# A nanobody against incilarin A: design review

The target is incilarin A, a protein from the abalone Haliotis; the sequence used here may be one domain of it.

Target sequence: MKYIVLIEIYIVYLSRAQVFGDCLDEWTSYAGSCYALVDAPETWAGAAEICERFGGYLVEITSSDENDFVKRFVKARGNANVWTGGSDLLSAGHWRWLYSRDIITYFEWASGEPEMVSTDRCIQLWSEKAFSWDDTPCDDENAFVCETGTDGPDIVG

The binder is a nanobody, a single antibody domain that makes contact mainly through three loops, CDR1, CDR2 and CDR3.

Starting design: QVQLVETGGGLVQPGGSLKLSCAASGSISSFWVMGWYRQAPGKQRELVATMTYTGRINSEDSVKGRFTISRDNAKNTVYLQMNSLKPEDTAVYYCNAARLSSSISEYWGQGTQVTVSS

This is the structural model for those sequences.
Amino acid sequence: MKYIVLIEIYIVYLSRAQVFGDCLDEWTSYAGSCYALVDAPETWAGAAEICERFGGYLVEITSSDENDFVKRFVKARGNANVWTGGSDLLSAGHWRWLYSRDIITYFEWASGEPEMVSTDRCIQLWSEKAFSWDDTPCDDENAFVCETGTDGPDIVG
Amino acid sequence: QVQLVETGGGLVQPGGSLKLSCAASGSISSFWVMGWYRQAPGKQRELVATMTYTGRINSEDSVKGRFTISRDNAKNTVYLQMNSLKPEDTAVYYCNAARLSSSISEYWGQGTQVTVSS
């Protein structure tokens, strides 16, 4: 009986991985996540709300490999500045990801960034600096990247 | 061109039920987010519930447990089963279909009236 329960759990796990590994139409798969670039200008908060509507979140870049992918992804699709999910809104100068609420530990700041000013700051990929990172007022309007897990947008309800 | 046609609205007593239906026609991807918004007189349009092609749901807290969204991908149709209706649910209910790519493509139905009155 115990090995039968383990077999059933294993089968369910495999079935979910096989069924839920696809990204939504026009979303791009990379390393267990799905990505979409939206080139309509939005404030940081507006962009976050749009990503949530489709079951995702503003991109959270947590490694150099993911950063290299995201930069290639956005460069191939245009030259607008691009919002990420990073901000210091909770505590000035202390950067966190919006969705995960994690403290940001990997960075690729453009030379001379971040500018440690007292206004609310959000992290953008700066097109004029090869999409390296920049802090800018959260009320500026940018294109943005939405990210979601391998199973597509989350079900809420 | 995408067209959305809502049906199933009407007048119902408190505690009653209605089932709304919205059929999308035209050139529409099987990967659309579809759902329902509502607007009461003098109020802003608000989310009721949405569902992705794969069955992921987003719904407003005030309708959880009373309203159930479902979707028939083969017919490009989304449904809203509305139970335990309250006077506060009185509104025009709008079908929405949306797709996120390089931009947002969004379509709205004309709306169907739901009236909950004693």

Numbering runs sequentially along each chain as shown, not by an antibody scheme. No one has measured binding here: the structures and the effects of mutations alike are computed by a structure prediction model.

In the starting model, CDR3 does most of the work. Binder L100 sits among target W27, V38, I50 and F54, a greasy patch. Around it, R99 forms salt bridges with target D25 and E26, S101 hydrogen-bonds to E26, S102 pairs backbone to backbone with D39, and A98 and I104 rest on F54 and I50 respectively. N96 and E106 both engage target R53. From CDR1, S29 and F31 meet the loop at L24 and D25, while V33 touches F54. From CDR2, R56 reaches D154.

## Round 1: S102V

S102 lies in CDR3, where its backbone pairs with the backbone of target D39. The mutation swaps a small polar side chain for a branched, greasy one.

Predicted affinity falls, and S102 stays in the working design. The backbone pairing with D39 survives in the model, but neighboring R99 loses its salt bridge with target E26. Valine's extra bulk may disturb the loop slightly, though the contacts alone don't settle the cause.

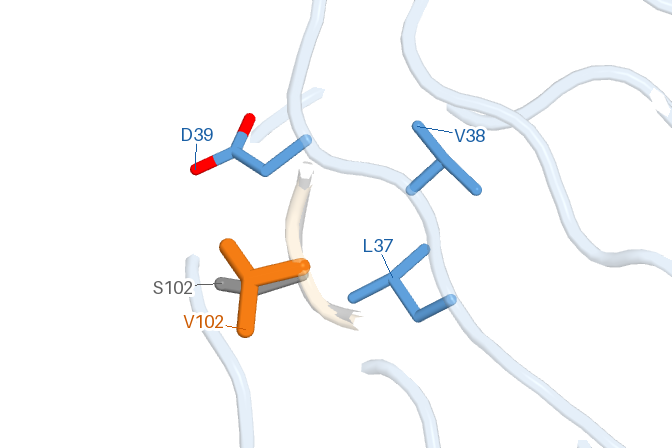
Close-up of S102V, with the old side chain in gray, the new one in orange and target residues L37, V38 and D39 in blue. Dashes in these pictures mark polar contacts in a single prediction; the discussion ignores those that don't recur across predictions.

## Round 2: S29R/N58R/L100N

Three mutations arrive together. In CDR1, S29 hydrogen-bonds to target D25; in CDR2, N58 has no steady contact; in CDR3, L100 fills the patch formed by W27, V38, I50 and F54. The first two become arginine and the third asparagine.

Predicted affinity is far lower, so none of the three is kept. The model can't place this variant reliably, which leaves no new contacts to read. Polar asparagine is probably a poor match for a greasy patch, but the round can't separate its effect from that of the two arginines.

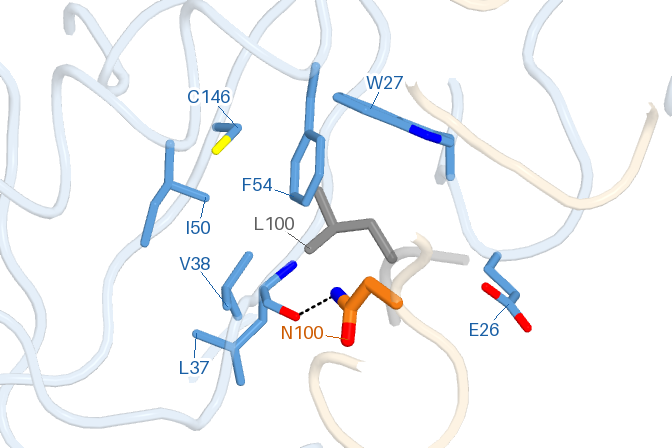
Close-up of L100N, with target residues E26, W27, L37, V38, I50, F54 and C146.

## Round 3: R99K

R99, in CDR3, forms salt bridges with target D25 and E26. Lysine keeps the positive charge on a differently shaped side chain.

Predicted affinity barely moves, and the working design keeps its arginine. K99 retains the salt bridge with E26 but not the one with D25. The likely reason for the small effect is that a positive charge still faces this acidic stretch of the target.

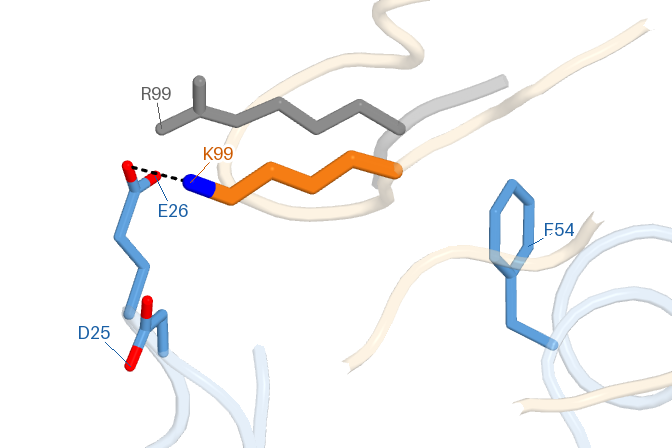
Close-up of R99K, with target residues D25, E26 and F54.

## Round 4: S101K/S102L

These neighbors sit in CDR3. S101 hydrogen-bonds to target E26 and lies against it, while S102 holds the backbone pairing with D39. One becomes a long, positively charged side chain, the other a larger greasy one.

The drop in predicted affinity is large, and both serines remain. No dependable placement emerges for the variant. Lysine's charge ought to suit E26, so charge at that spot doesn't explain the result; the added bulk of the pair might, but neither mutation is tested alone here.

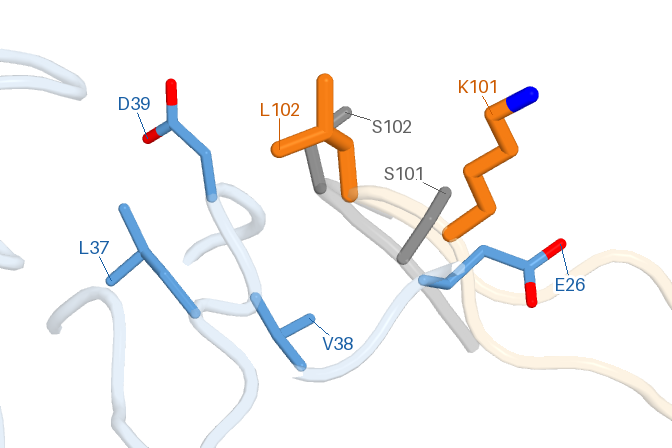
Close-up of S102L and S101K, with target residues E26, L37, V38 and D39.

## Round 5: E106R

E106, near the end of CDR3, forms a salt bridge with target R53. Arginine reverses the charge at this position.

Predicted affinity falls steeply, and E106 stays. The model loses its grip on where the binder sits. Here a single mutation carries the whole effect, and the probable reason is simple: two positive charges now repel where opposite charges attracted.

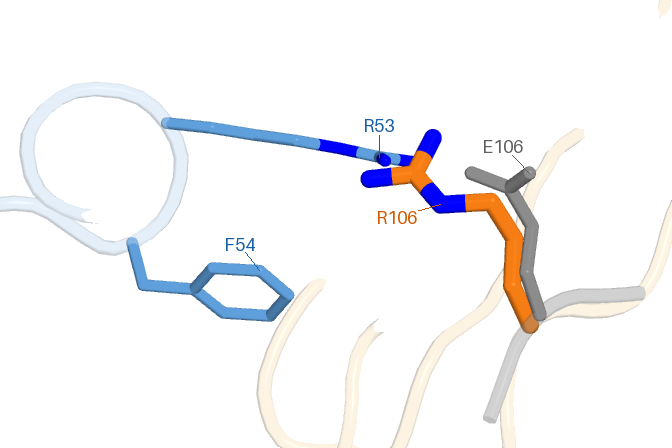
Close-up of E106R, the variant laid onto the earlier design's pose, with target residues R53 and F54.

## Round 6: Y53F/T54N/G55V

This round rewrites three consecutive CDR2 residues. Y53 and T54 have no steady contact with the target, and binder G55 only grazes target I155. Phenylalanine drops tyrosine's hydroxyl, asparagine brings an amide, and valine adds a greasy side chain.

Predicted affinity rises, and all three mutations enter the working design. F53 now rests on target L24, and N54 comes loosely near target G55, T148, G152, P153 and I155. V55 finds no steady partner. Elsewhere, binder T52 gains contact with target F54. The greasy match between F53 and L24 may help, but the gain belongs to the trio.

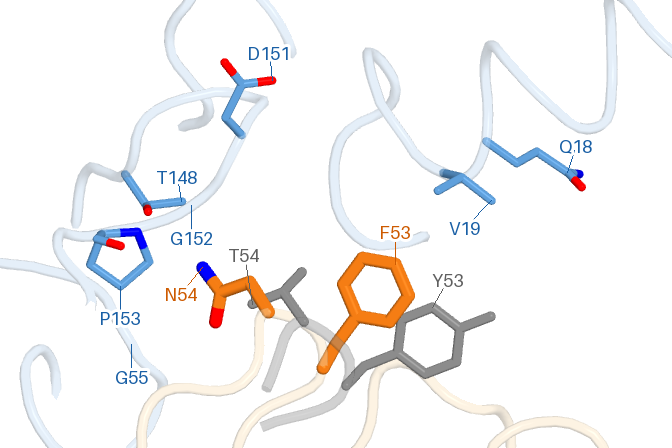
Close-up of T54N and Y53F, the old binder laid onto the new pose, with target residues Q18, V19, G55, T148, D151, G152 and P153.

## Round 7: F31L/N54S/R56Q

In the working design, F31 of CDR1 lies against target L24 and D25, and N54 of CDR2 has only light contacts. R56, also in CDR2, uses its side chain to hydrogen-bond to the backbone of target E52 and also rests on target G55. All three shrink, and position 56 loses its charge.

Predicted affinity is lower, so the working design is unchanged. L31 still meets L24 and D25, but S54 comes only near D151, and Q56 merely brushes target G55. T52 loses F54, and L100 loses I50. Shorter side chains in CDR2 probably reach the target less well, though the three effects remain mixed.

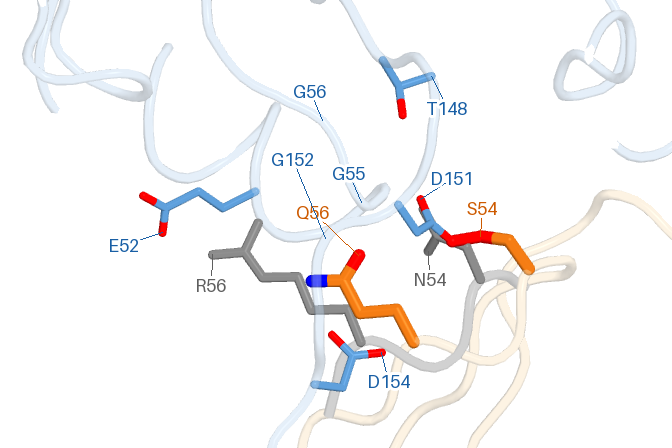
Close-up of R56Q and N54S, with target residues E52, G55, G56, T148, D151, G152 and D154.

## Round 8: V33L/R56L

V33, in CDR1, touches target F54. R56 again starts with its hydrogen bond to the backbone of E52 and its contact with target G55. Both positions become leucine, a modest enlargement at 33 and a loss of charge at 56.

The model again predicts a fall in affinity, and neither leucine is carried forward. The binder shifts on the target. L33 reaches both R53 and F54, and V55 gains I155, but L56 has only a faint contact with P153, while T52 and I104 lose F54. Leucine can't replace arginine's polar link to the target backbone, a likely part of the cost.

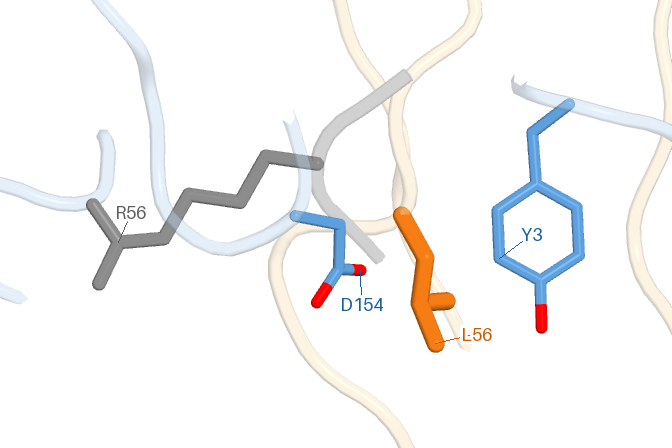
Close-up of R56L, the old binder laid onto the new pose, with target residues Y3 and D154.

## Round 9: F31Q

F31 is mutated alone this time. Its aromatic side chain lies against target L24 and D25; glutamine is polar and not aromatic.

Predicted affinity falls, and phenylalanine stays. Q31 does gain a side-chain hydrogen bond to the backbone of D25, and binder Y37 picks up one to R53. Against that, contact with L24 disappears, the pose shifts, T52 and I104 lose F54, and L100 loses I50. The new polar link apparently doesn't repay the lost greasy contact.

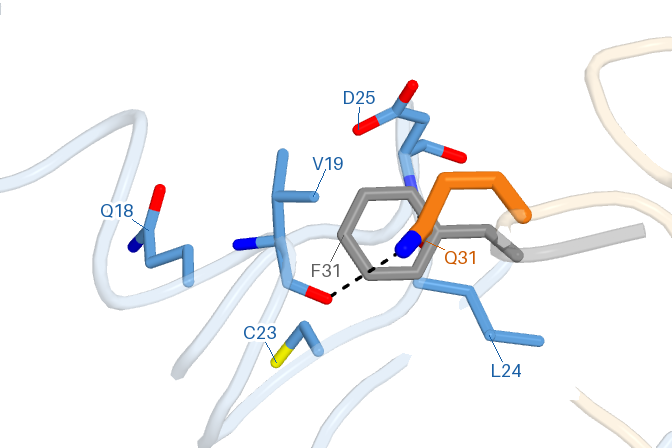
Close-up of F31Q, with target residues Q18, V19, C23, L24 and D25.

## Round 10: R56D/L100W/S101D

R56 holds the backbone of E52 and touches target G55. L100 sits among W27, V38, I50 and F54, with its own backbone hydrogen-bonded to W27. S101 rests against E26. The mutations put acids at 56 and 101 and a large aromatic ring at 100.

Predicted affinity is much lower, and the working design carries on without them. The model offers no trustworthy placement. D101 would put a negative charge beside target E26, so repulsion is a reasonable suspect, but three simultaneous changes leave the blame unassigned.

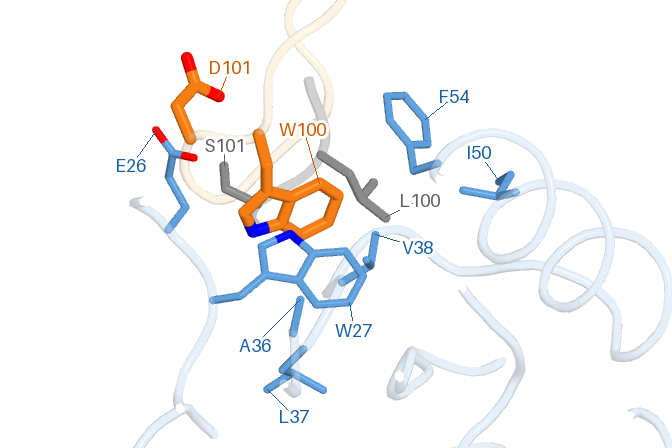
Close-up of L100W and S101D, the variant laid onto the earlier design's pose, with target residues E26, W27, A36, L37, V38, I50 and F54.

## Round 11: S29G/R56M/L100Y

S29 now has only a slight contact with target D25. R56 and L100 keep the roles described in the previous round. Glycine removes a side chain, methionine removes a charge, and tyrosine brings a larger ring with a hydroxyl.

Again predicted affinity drops sharply, and all three original residues stay. The variant's position on the target can't be modelled with confidence. Tyrosine's size and hydroxyl may suit the greasy patch less well than leucine does, but this remains a guess while the three mutations travel together.

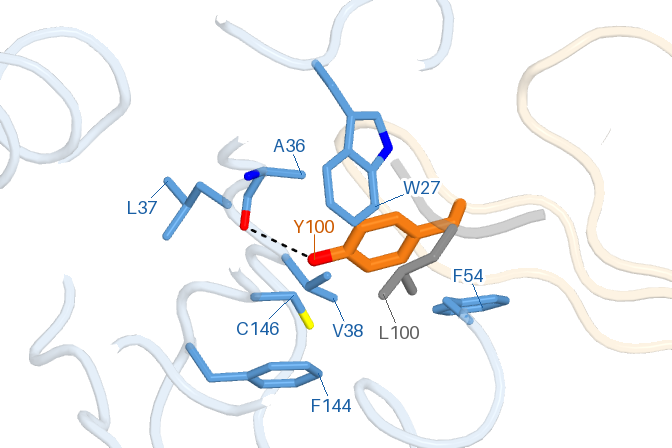
Close-up of L100Y, with target residues W27, A36, L37, V38, F54, F144 and C146.

## Round 12: W32M

W32, in CDR1, has no steady contact with the target. Methionine replaces its bulky double ring with a slimmer, flexible greasy chain.

Predicted affinity rises, and M32 joins the working design. It now lies against target L24, W27 and F54, and the whole pose shifts. Since this is a single mutation, the gain is its own; a flexible greasy side chain plausibly suits this patch better than a rigid one.

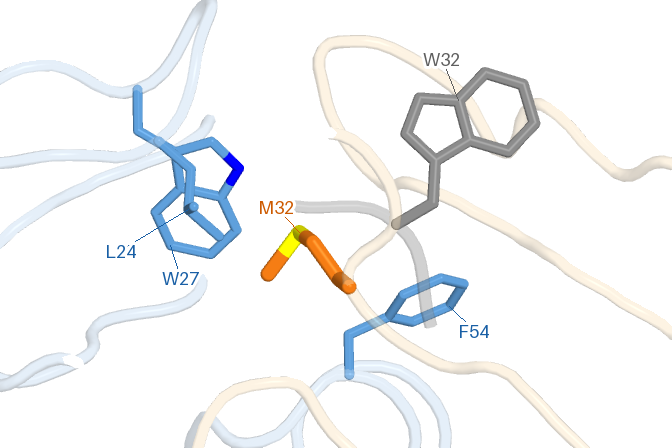
Close-up of W32M, with target residues L24, W27 and F54.

## Round 13: R99G

In the working design, R99 forms a salt bridge with target E26. Glycine removes the entire side chain.

Predicted affinity falls by a wide margin, and R99 is retained. The model no longer finds a reliable placement. The loss of positive charge is the likely cause, which agrees with the small effect of lysine at the same position.

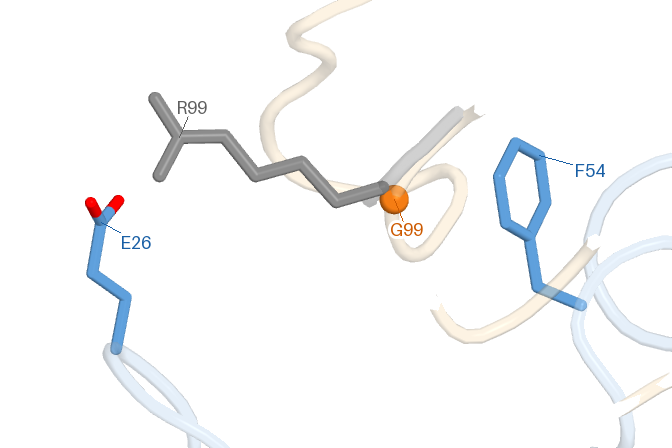
Close-up of R99G, the variant laid onto the earlier design's pose, with target residues E26 and F54.

## Round 14: S101G

S101 hydrogen-bonds to target E26 and rests against it. Glycine takes away the hydroxyl.

Predicted affinity is about level with that of the working design, which keeps its serine. G101 stays close to E26, A36, L37 and V38, but only lightly. The serine's hydrogen bond therefore seems to contribute little.

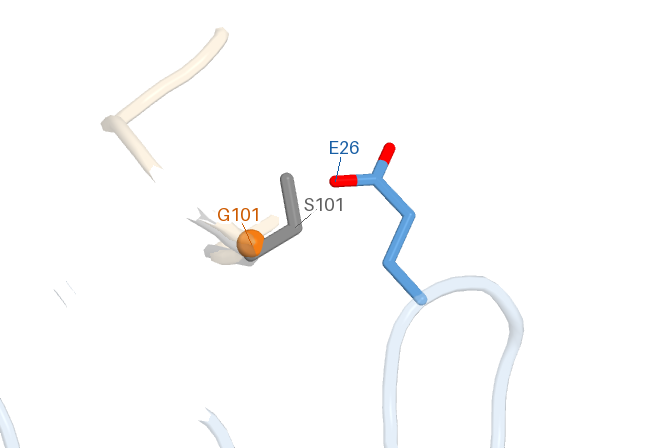
Close-up of S101G, with target residue E26.

## Round 15: S30T/V55G

S30, in CDR1, has no steady contact, whereas V55, in CDR2, rests on target P153. Threonine adds a methyl group at 30; glycine returns position 55 to its starting residue.

Predicted affinity is higher, and both mutations are carried forward. T30 lightly meets target L24 and D25, binder G55 has no steady contact, and I104 loses I50. These contacts don't explain the gain, and the round can't divide it between the two positions.

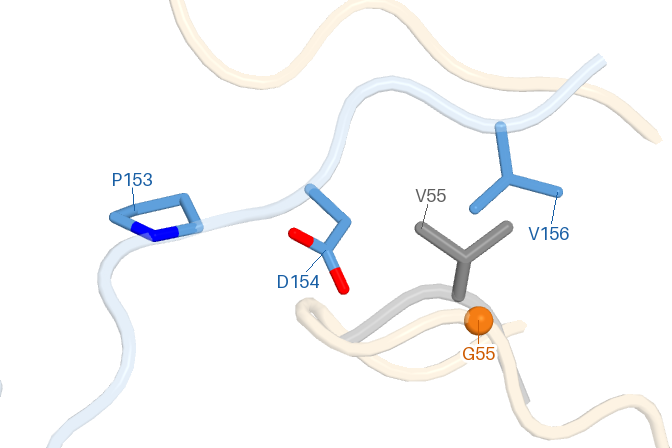
Close-up of V55G, with target residues P153, D154 and V156.

## Round 16: I104D

I104, in CDR3, lies against target F54. Aspartate replaces its greasy side chain with a charged one.

A large fall in predicted affinity follows, and isoleucine stays. The binding pose is no longer predicted with any certainty. A negative charge is likely a poor partner for the greasy ring of F54, and this mutation acts alone.

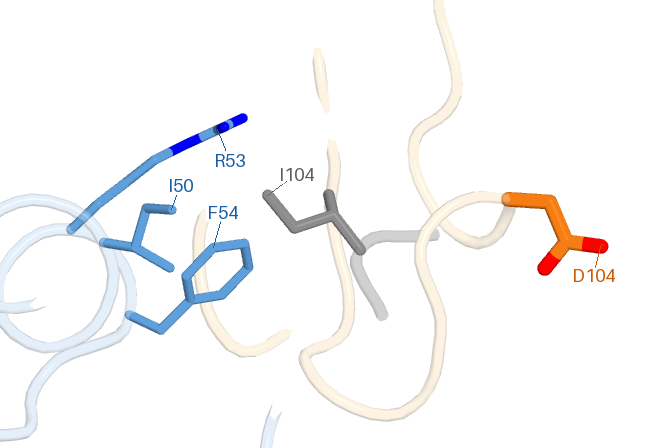
Close-up of I104D, the variant laid onto the earlier design's pose, with target residues I50, R53 and F54.

## Round 17: A98D/L100T

A98 touches target F54. L100 contacts W27, V38, I50, F54 and C146, and its backbone hydrogen-bonds to W27. The mutations bring a charge at 98 and a smaller, more polar side chain at 100.

Predicted affinity is far lower, and neither mutation is kept. The model can't settle the variant on the target. Both changes add polarity to a greasy region, which probably hurts, but their shares can't be told apart.

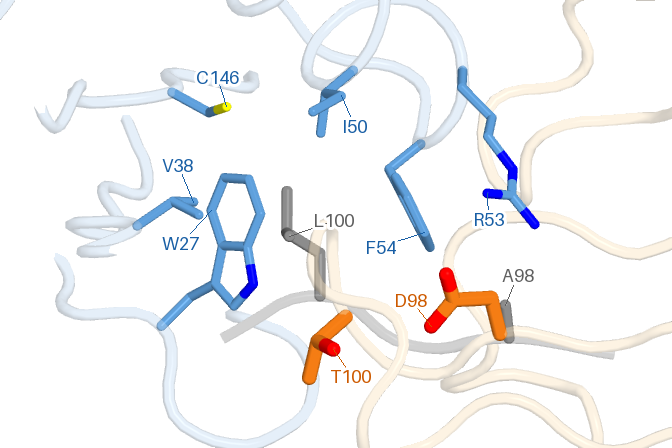
Close-up of L100T and A98D, the variant laid onto the earlier design's pose, with target residues W27, V38, I50, R53, F54 and C146.

## The final design

The best design is the one reached in round 15. It differs from the start by S30T, W32M, Y53F and T54N, and its predicted affinity is far higher.

Final design: QVQLVETGGGLVQPGGSLKLSCAASGSISTFMVMGWYRQAPGKQRELVATMTFNGRINSEDSVKGRFTISRDNAKNTVYLQMNSLKPEDTAVYYCNAARLSSSISEYWGQGTQVTVSS

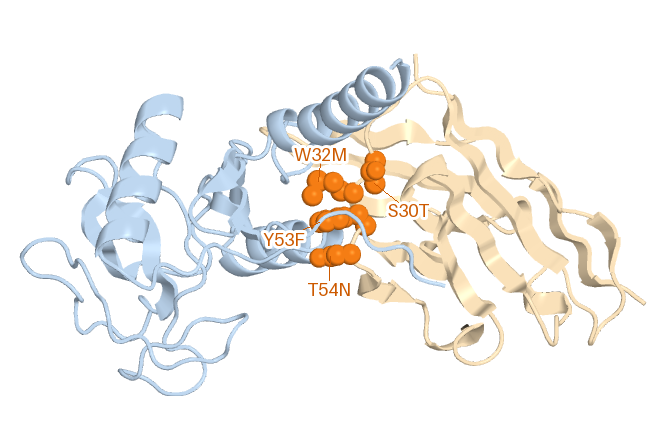
The whole final complex, with the target in pale blue, the binder in pale orange and the side chains that differ from the start as orange spheres.

## What this target wants from a binder

The predictions favor a greasy center with charged and polar contacts around it. In the final model, L100 fills the patch formed by target W27, V38, I50, F54 and C146, while M32, V33, A98 and I104 also meet F54. Asparagine, tryptophan, tyrosine and threonine at 100 all appear in variants that fare far worse, but always with other mutations, so keeping leucine is sensible rather than proven. The case against a charge at 104 is clearer, because I104D is tested alone.

Charge matters at the rim. Position 99 favors a positive side chain facing D25 and E26: lysine does about as well as arginine, and glycine does far worse. Position 106 favors a negative one facing R53. At 101, glycine is tolerated, so the serine's side chain is not essential. At 102, a small residue looks safer, since valine alone lowers predicted affinity.

In CDR1, the predictions favor methionine at 32 and an aromatic at 31, where glutamine costs affinity. In CDR2, F53 meets L24, while the side chains of N54 and R56 hydrogen-bond to the target backbone at G55, with R56 also reaching G56. Every replacement of R56 comes in a weaker variant, though never by itself, so arginine is the cautious choice. The value of T30, and of glycine over valine at 55, remains unresolved.